Researcher: The target is a phage associated protein, with this sequence: MKIDYINFFEQVVPDWMRESNVKMQEVGFNTEAYWQWANQSIVAICEKYGNDSLINGQFHLIWEWLEDKANGG

The starting binder is a nanobody, numbered sequentially along its chain: QVKLEESGGGSVQAGGSLRLSCAASGHISSRHQWGWFRQVPGKEREGVARIGSRSGISWYADSVRDRFTISQDNAKNTVYLQMNSLKLEDTAIYYCTLFFFDTSGGGRFIYVWGQGTQVTVSS

Backbone model:
């Protein structure tokens, strides 16, 4: 599978971050509704790219960063 | 392969208490999120409580706030739900969930649900 990493960083990641901000405004940060969406959408993106190590590593970093913010990090 | 096993469900009179347990078998990362959901047949699943493994900060649905307490024992890979002052509307199947990034599996997210345990509250 040939992965378009430039598109991933230019479109997929920024789009996800924008969707995350919208979701936080809709349902509140650190709610079950937010994390159910975040966790499932991250898994879906990672699976779409075949669990490529760079793709998964980027979302791992984002997920830990958001989790730190939500849980007193 | 991570598996979750719930226990502690059963029948209780309104005003009573139950304690649910959920144990994970297999490897889990030190940073993870536990959750409890419930489902009344014919309705969508509803989030009940959530706890992050690192911070210990909890979230509760408004309908259970101040009656339910989520806690964790990381040495046992176990999450608990203490349910006090139970009401008829708390009758449901309760599911535990676990989410984490598994570095031992070559780096992938793991999202697991338990089989569910029935809680029945009677008057």
């Amino acid at each position: 599978m040939k992965i378009d990493y430039i598109n991933f960083f230019e479109q997929v990641v920024p789009d996800w971050m924008r969707e995350s901000n919208v979701k936080m405004q809709e349902v509140g940060f650190n709610t079950e509704a937010y994390w159910q969406w975040a966790n499932q959408s991250i898994v879906a993106i990672c699976e779409k790219y075949g669990n490529d190590s760079l793709i998964n590593g980027q979302f791992h970093l984002i997920w830990e960063w958001l989790e730190d913010k939500a849980n007193g990090g | 392969q991570v598996k979750l096993e719930e226990s502690g469900g059963g029948s209780v009179q309104a005003g009573g208490s139950l304690r649910l347990s959920c144990a994970a078998s297999g490897h889990i990362s030190s940073r993870h999120q536990w959750g409890w959901f419930r489902q009344v047949p014919g309705k969508e699943r509803e989030g009940v409580a959530r706890i992050g493994s690192r911070s210990g900060i909890s979230w509760y649905a408004d309908s259970v706030r101040d009656r339910f307490t989520i806690s964790q024992d990381n040495a046992k890979n176990t999450v608990y739900l203490q349910m006090n002052s139970l009401k008829l509307e708390d009758t449901a199947i309760y599911y535990c969930t676990l989410f984490f990034f598994d570095t031992s599996g070559g780096g992938r997210f793991i999202y697991v649900w338990g089989q569910g345990t029935q809680v029945t509250v009677s008057s």

Modeller: Every structure and outcome here comes from computation, with nothing measured in an assay.

Researcher: Briefly, what does p.Ile57Phe in the binder's CDR2 do to binding?

Modeller: It has no clear predicted effect, so the baseline stays. Ile57 rests against target Asn71, whereas the phenylalanine meets target Asn30, and binder Phe37 loses touch with target Gln36. The larger side chain seems to trade contacts without a net gain.

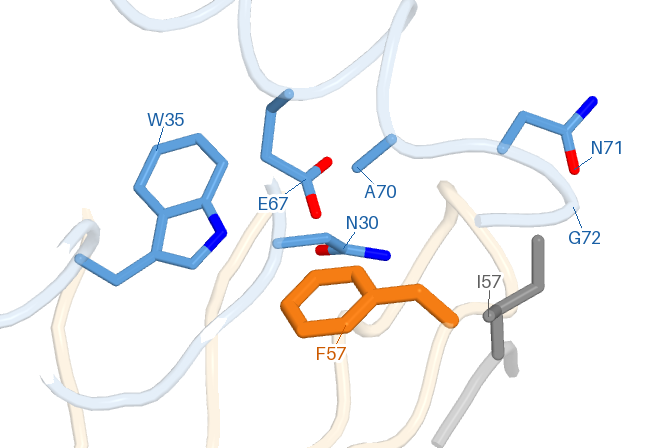
The p.Ile57Phe site, with the old side chain gray, the new one orange and target residues, including Asn30 and Asn71, blue. In every panel, a dashed line is a polar contact in that particular model; the description keeps to bonds found in a majority of the models.

Researcher: With p.Phe100Trp in CDR3, would the binder hold the target more firmly?

Modeller: No, less firmly in the prediction, and Phe100 stays. Neither ring makes a consistent target contact, so the contacts don't explain this. The bulkier tryptophan may disturb the loop.

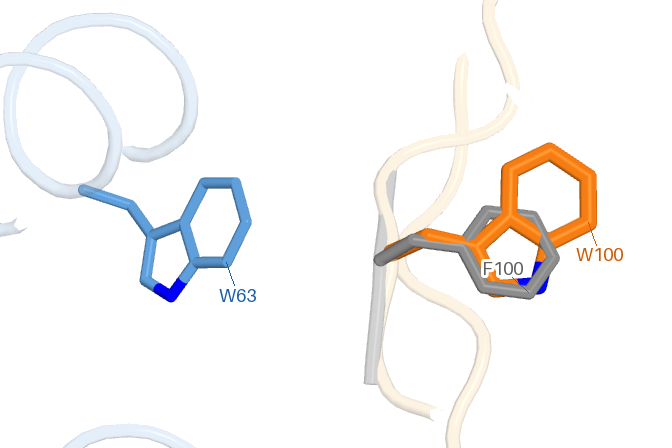
The binder's p.Phe100Trp substitution, shown with target Trp63.

Researcher: Characterise the effect of p.Arg50Phe, in CDR2.

Modeller: Favourable: predicted binding improves, and this mutant becomes the baseline. Arginine's salt bridge to target Glu32 goes, contact with target Trp35 remains, and binder Ser55 gains a hydrogen bond to target Asn71. An aromatic ring probably suits the neighbouring tryptophan well enough to outweigh the lost charge pair.

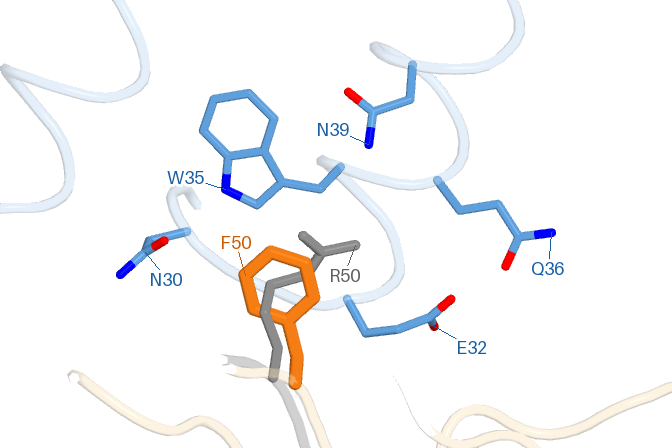
The binder's p.Arg50Phe substitution, with target residues including Glu32 and Trp35.

Researcher: Following p.Ser55Leu in CDR2, how does the binder compare with the baseline?

Modeller: It is predicted to bind comparably, so Ser55 stays. Leucine still touches target Asn71 but lacks the hydroxyl to hydrogen-bond with it. Binder Phe50 also gains contact with target Glu32, and the changes may roughly cancel.

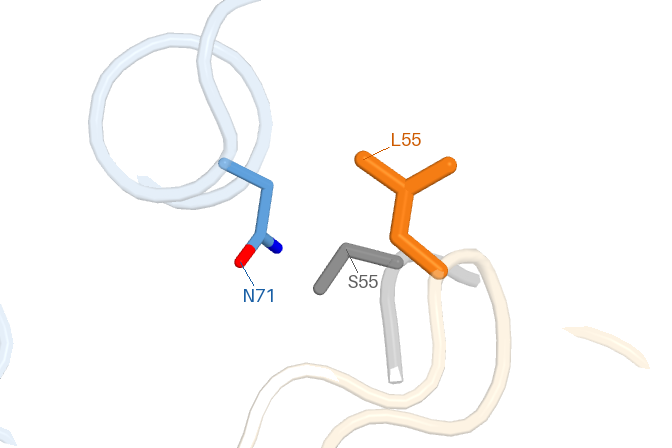
The binder's p.Ser55Leu substitution beside target Asn71.

Researcher: In brief, p.Gln33Ser in CDR1 and binding?

Modeller: It greatly impairs predicted binding, and Gln33 is kept. Glutamine hydrogen-bonds to target Asn39 and lies against target Trp35 and Trp63, while serine only grazes that asparagine. Although also polar, serine appears too short for the job.

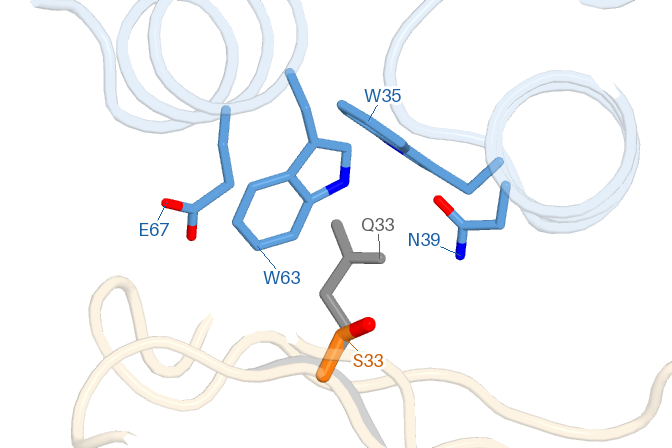
The binder's p.Gln33Ser substitution, with target Trp35, Asn39, Trp63 and Glu67.

Researcher: Would p.Tyr111Thr in CDR3 give a firmer hold?

Modeller: No, the modelled hold is about as firm as before, and the baseline stands. Tyrosine contacts target Asn39 and Gln40, whereas threonine finds no lasting partner. Elsewhere, among other shifts, binder Gln33 gains a hydrogen bond to target Glu67 and binder Arg54 loses a salt bridge to target Asp68. The tyrosine's contacts seem dispensable or compensated.

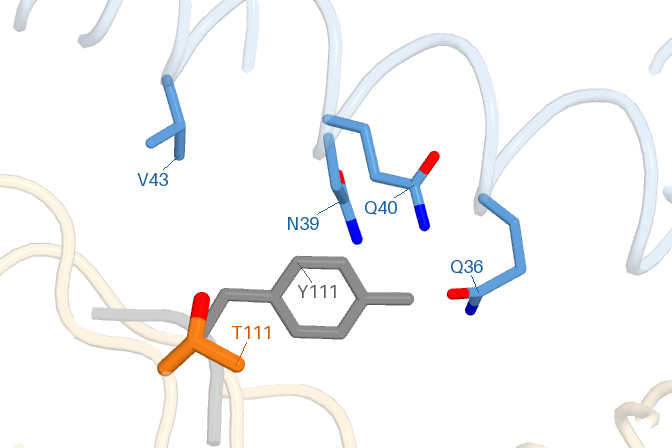
The binder's p.Tyr111Thr substitution, with target residues including Asn39 and Gln40.

Researcher: How would you characterise p.Arg108Gln, in CDR3?

Modeller: Neutral: predicted binding is essentially unaltered, so Arg108 stays. Arginine only brushes target Asn51 and Asn56, and glutamine settles against the former. The positive charge appears to contribute little here.

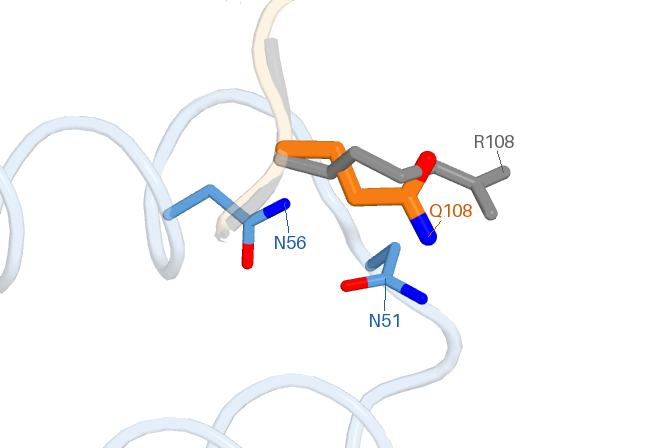
The binder's p.Arg108Gln substitution, with target Asn51 and Asn56.

Researcher: After p.Arg108Asn, how does the mutant compare with the baseline?

Modeller: It is predicted to bind worse and is set aside. The asparagine gains a hydrogen bond to target Asn56, while binder Tyr111 loses contact with target Asn39. That loss also accompanies glutamine, so the contacts don't explain the decline. An added hydrogen bond need not be a net benefit.

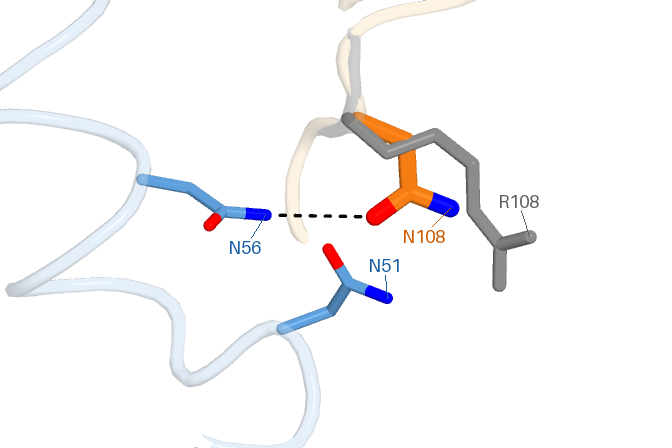
The binder's p.Arg108Asn substitution, with target Asn51 and Asn56.

Researcher: Briefly, what about p.Phe101His, in CDR3?

Modeller: It severely impairs computed binding, so Phe101 remains. Phenylalanine lies against target Asn56 and His60. Histidine keeps only the latter, adding a hydrogen bond to it, and binder Phe99 loses contact with target Val43. A smaller, polar ring apparently cannot replace the hydrophobic one.

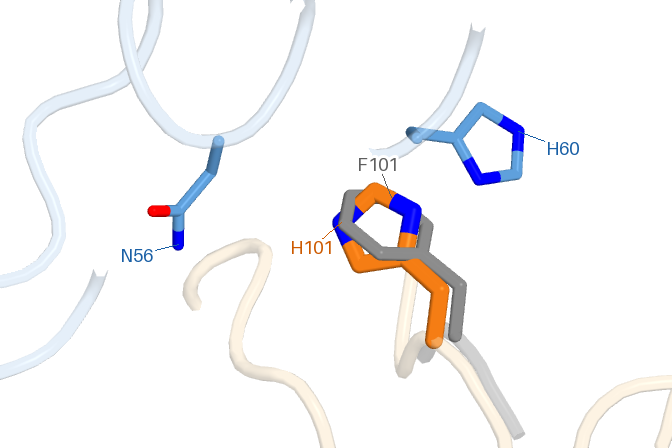
The binder's p.Phe101His substitution, with target Asn56 and His60.

Researcher: Would the binder grip more firmly with p.Gly52Phe in CDR2?

Modeller: Yes, more firmly by prediction, and this is the new baseline. Glycine scarcely reaches target Glu67, whereas phenylalanine nestles against target Trp35, Glu67, Ala70 and Asn71. Binder Trp59 also gains a hydrogen bond to the backbone of target Asn30. The ring probably fills space that glycine leaves empty.

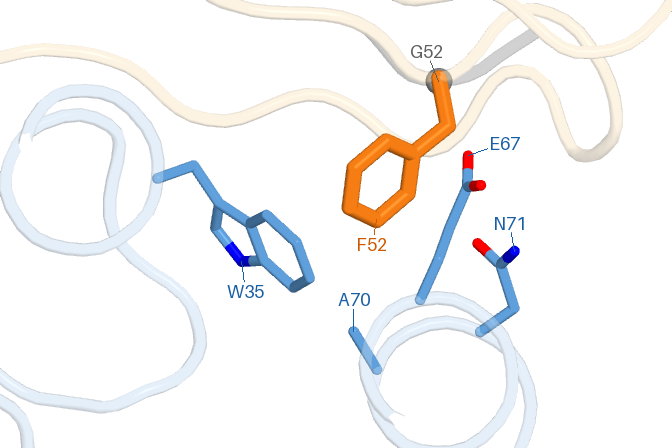
The binder's p.Gly52Phe substitution, with target Trp35, Glu67, Ala70 and Asn71.

Researcher: Characterise p.Phe52Val at that same position.

Modeller: Unfavourable: predicted binding suffers, and Phe52 is retained. Valine touches target Glu67 but misses the ring's other partners. This suggests that the site needs reach as well as hydrophobicity.

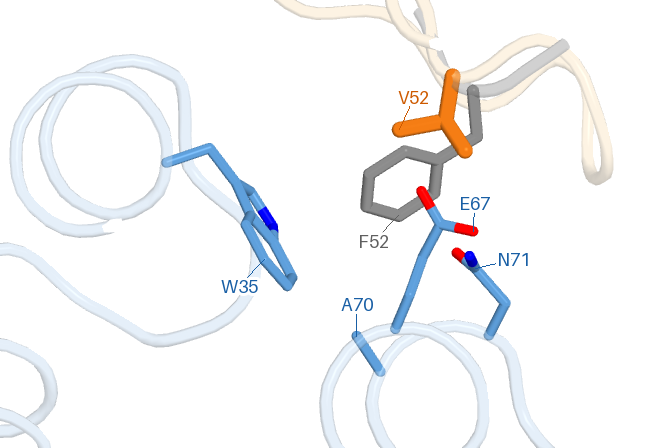
The binder's p.Phe52Val substitution, with target Trp35, Glu67, Ala70 and Asn71.

Researcher: Following p.Phe101Ser, where does the binder stand against the baseline?

Modeller: It is expected to bind far worse, so the baseline holds. Serine loses target Asn56 and only skims target His60. Binder Phe52 and Ser55 also lose interactions with target Asn71, hinting that removing this ring unsettles the wider interface.

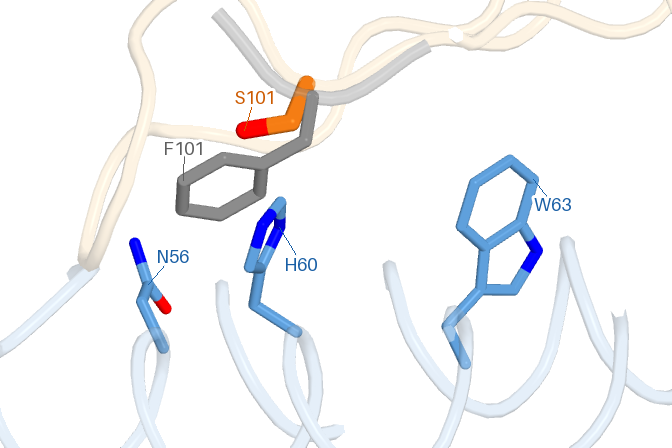
The binder's p.Phe101Ser substitution, with target Asn56, His60 and Trp63.

Researcher: In short, p.Arg108Ser and binding?

Modeller: No appreciable effect is predicted, and Arg108 stays. In this baseline arginine rests on target Asn51, while serine makes only glancing contact with target Asn51 and Asn56. A long side chain seems unnecessary here.

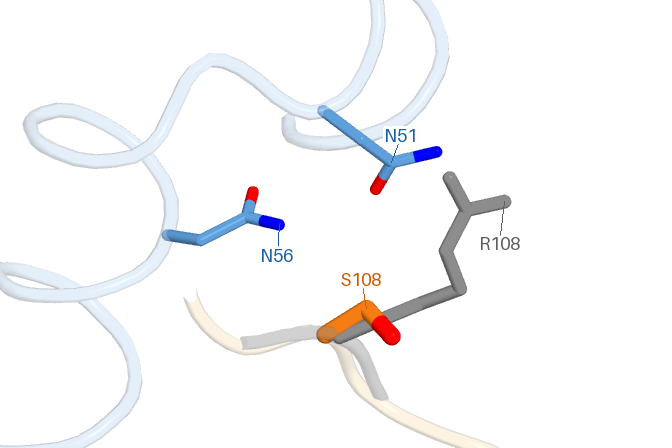
The binder's p.Arg108Ser substitution, with target Asn51 and Asn56.

Researcher: Would p.Phe109Arg in CDR3 strengthen the hold?

Modeller: No, the predicted hold is far weaker, and Phe109 is kept. Phenylalanine sits among target Ile42, Cys46, Phe59, His60 and Trp63, a largely hydrophobic patch where burying a charge would probably be costly. The mutant cannot be placed reliably on the target, so its contacts are unknown.

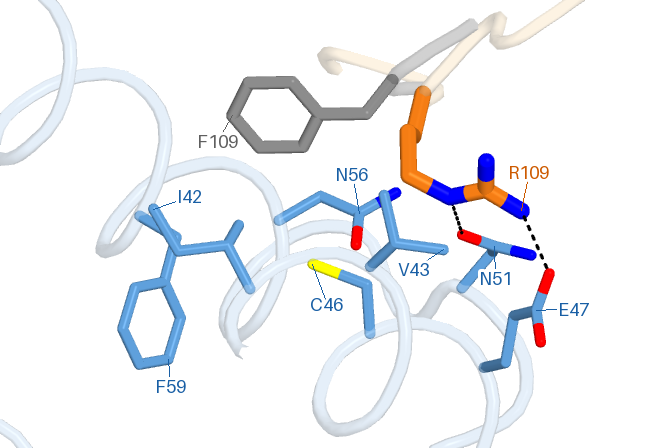
The binder's p.Phe109Arg substitution, with target residues including Ile42, Cys46 and Phe59.

Researcher: Describe the effect of p.Phe101Val.

Modeller: Strongly unfavourable: modelled binding suffers greatly, and the baseline is unchanged. Valine keeps contact with target His60 but not Asn56, and binder Arg31 loses its salt bridge to target Glu64. Taken with histidine and serine, this suggests a need for a side chain both large and nonpolar.

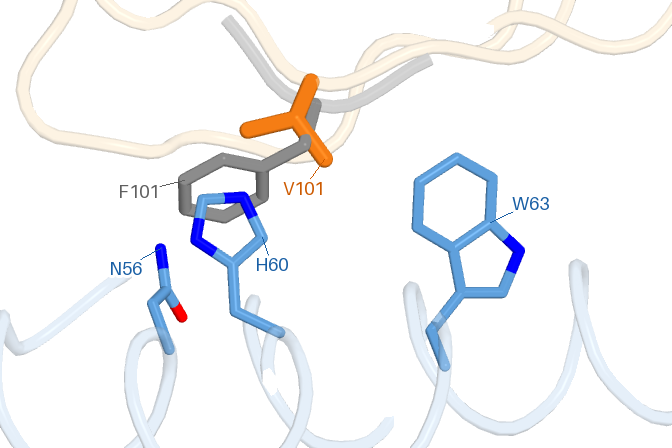
The binder's p.Phe101Val substitution, with target Asn56, His60 and Trp63.

Researcher: Following p.Trp59Tyr in CDR2, how does the binder compare?

Modeller: It is predicted to bind better and becomes the baseline. Tryptophan touches target Asn30 and Thr31, hydrogen-bonding to the former's backbone. Tyrosine keeps both contacts, also hydrogen-bonds to that asparagine, and adds target Glu32 and Trp35. Binder Tyr111 gains contact with target Val43 too. The slimmer ring may fit this surface more closely.

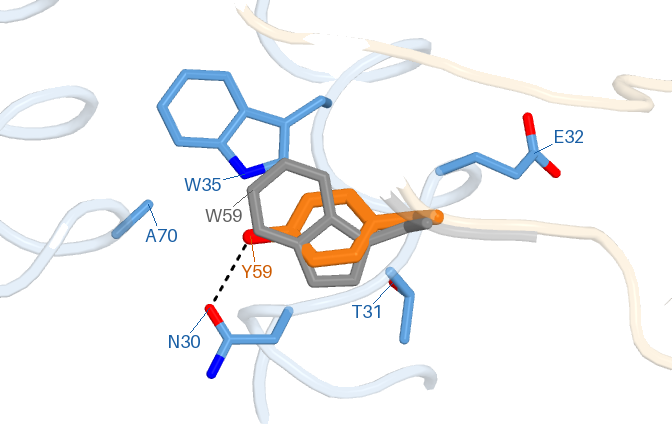
The binder's p.Trp59Tyr substitution, with target residues including Asn30, Thr31, Glu32 and Trp35.

Researcher: Which design is best overall?

Modeller: The one carrying p.Arg50Phe/p.Gly52Phe/p.Trp59Tyr. It is predicted to bind far better than the starting nanobody, and its interface is modelled with confidence.

Its sequence is: QVKLEESGGGSVQAGGSLRLSCAASGHISSRHQWGWFRQVPGKEREGVAFIFSRSGISYYADSVRDRFTISQDNAKNTVYLQMNSLKLEDTAIYYCTLFFFDTSGGGRFIYVWGQGTQVTVSS

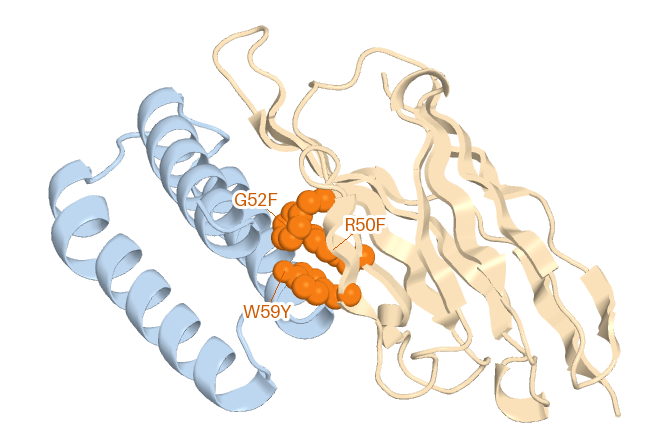
The whole final complex, with the target pale blue, the binder pale orange and the side chains that differ from the start as orange spheres.

Researcher: What does this target want from a binder?

Modeller: The predictions favour aromatic side chains against its mostly helical surface. In the binder's CDR2, that means Phe50, Phe52 and Tyr59 around target Trp35. In CDR3, it means Phe101 against target Asn56 and His60, and Phe109 in the hydrophobic patch. They also favour binder Gln33, whose polar side chain is long enough to hydrogen-bond with target Asn39.

Binder Arg31 forms salt bridges with target Glu64, Glu67 and Asp68, and binder Phe99 contacts target Asn39, Val43 and Trp63, although no mutant tests either position. Binder positions 55, 57, 108 and 111 tolerate some change without benefit.

The predictions argue against shrinking the binder's Gln33, Phe52 or Phe101, or putting arginine at 109. They also disfavour tryptophan at 100 and asparagine at 108, for reasons the contacts leave unclear. Above all, they favour keeping a well-fitted nonpolar ring, even where a polar replacement offers a hydrogen bond.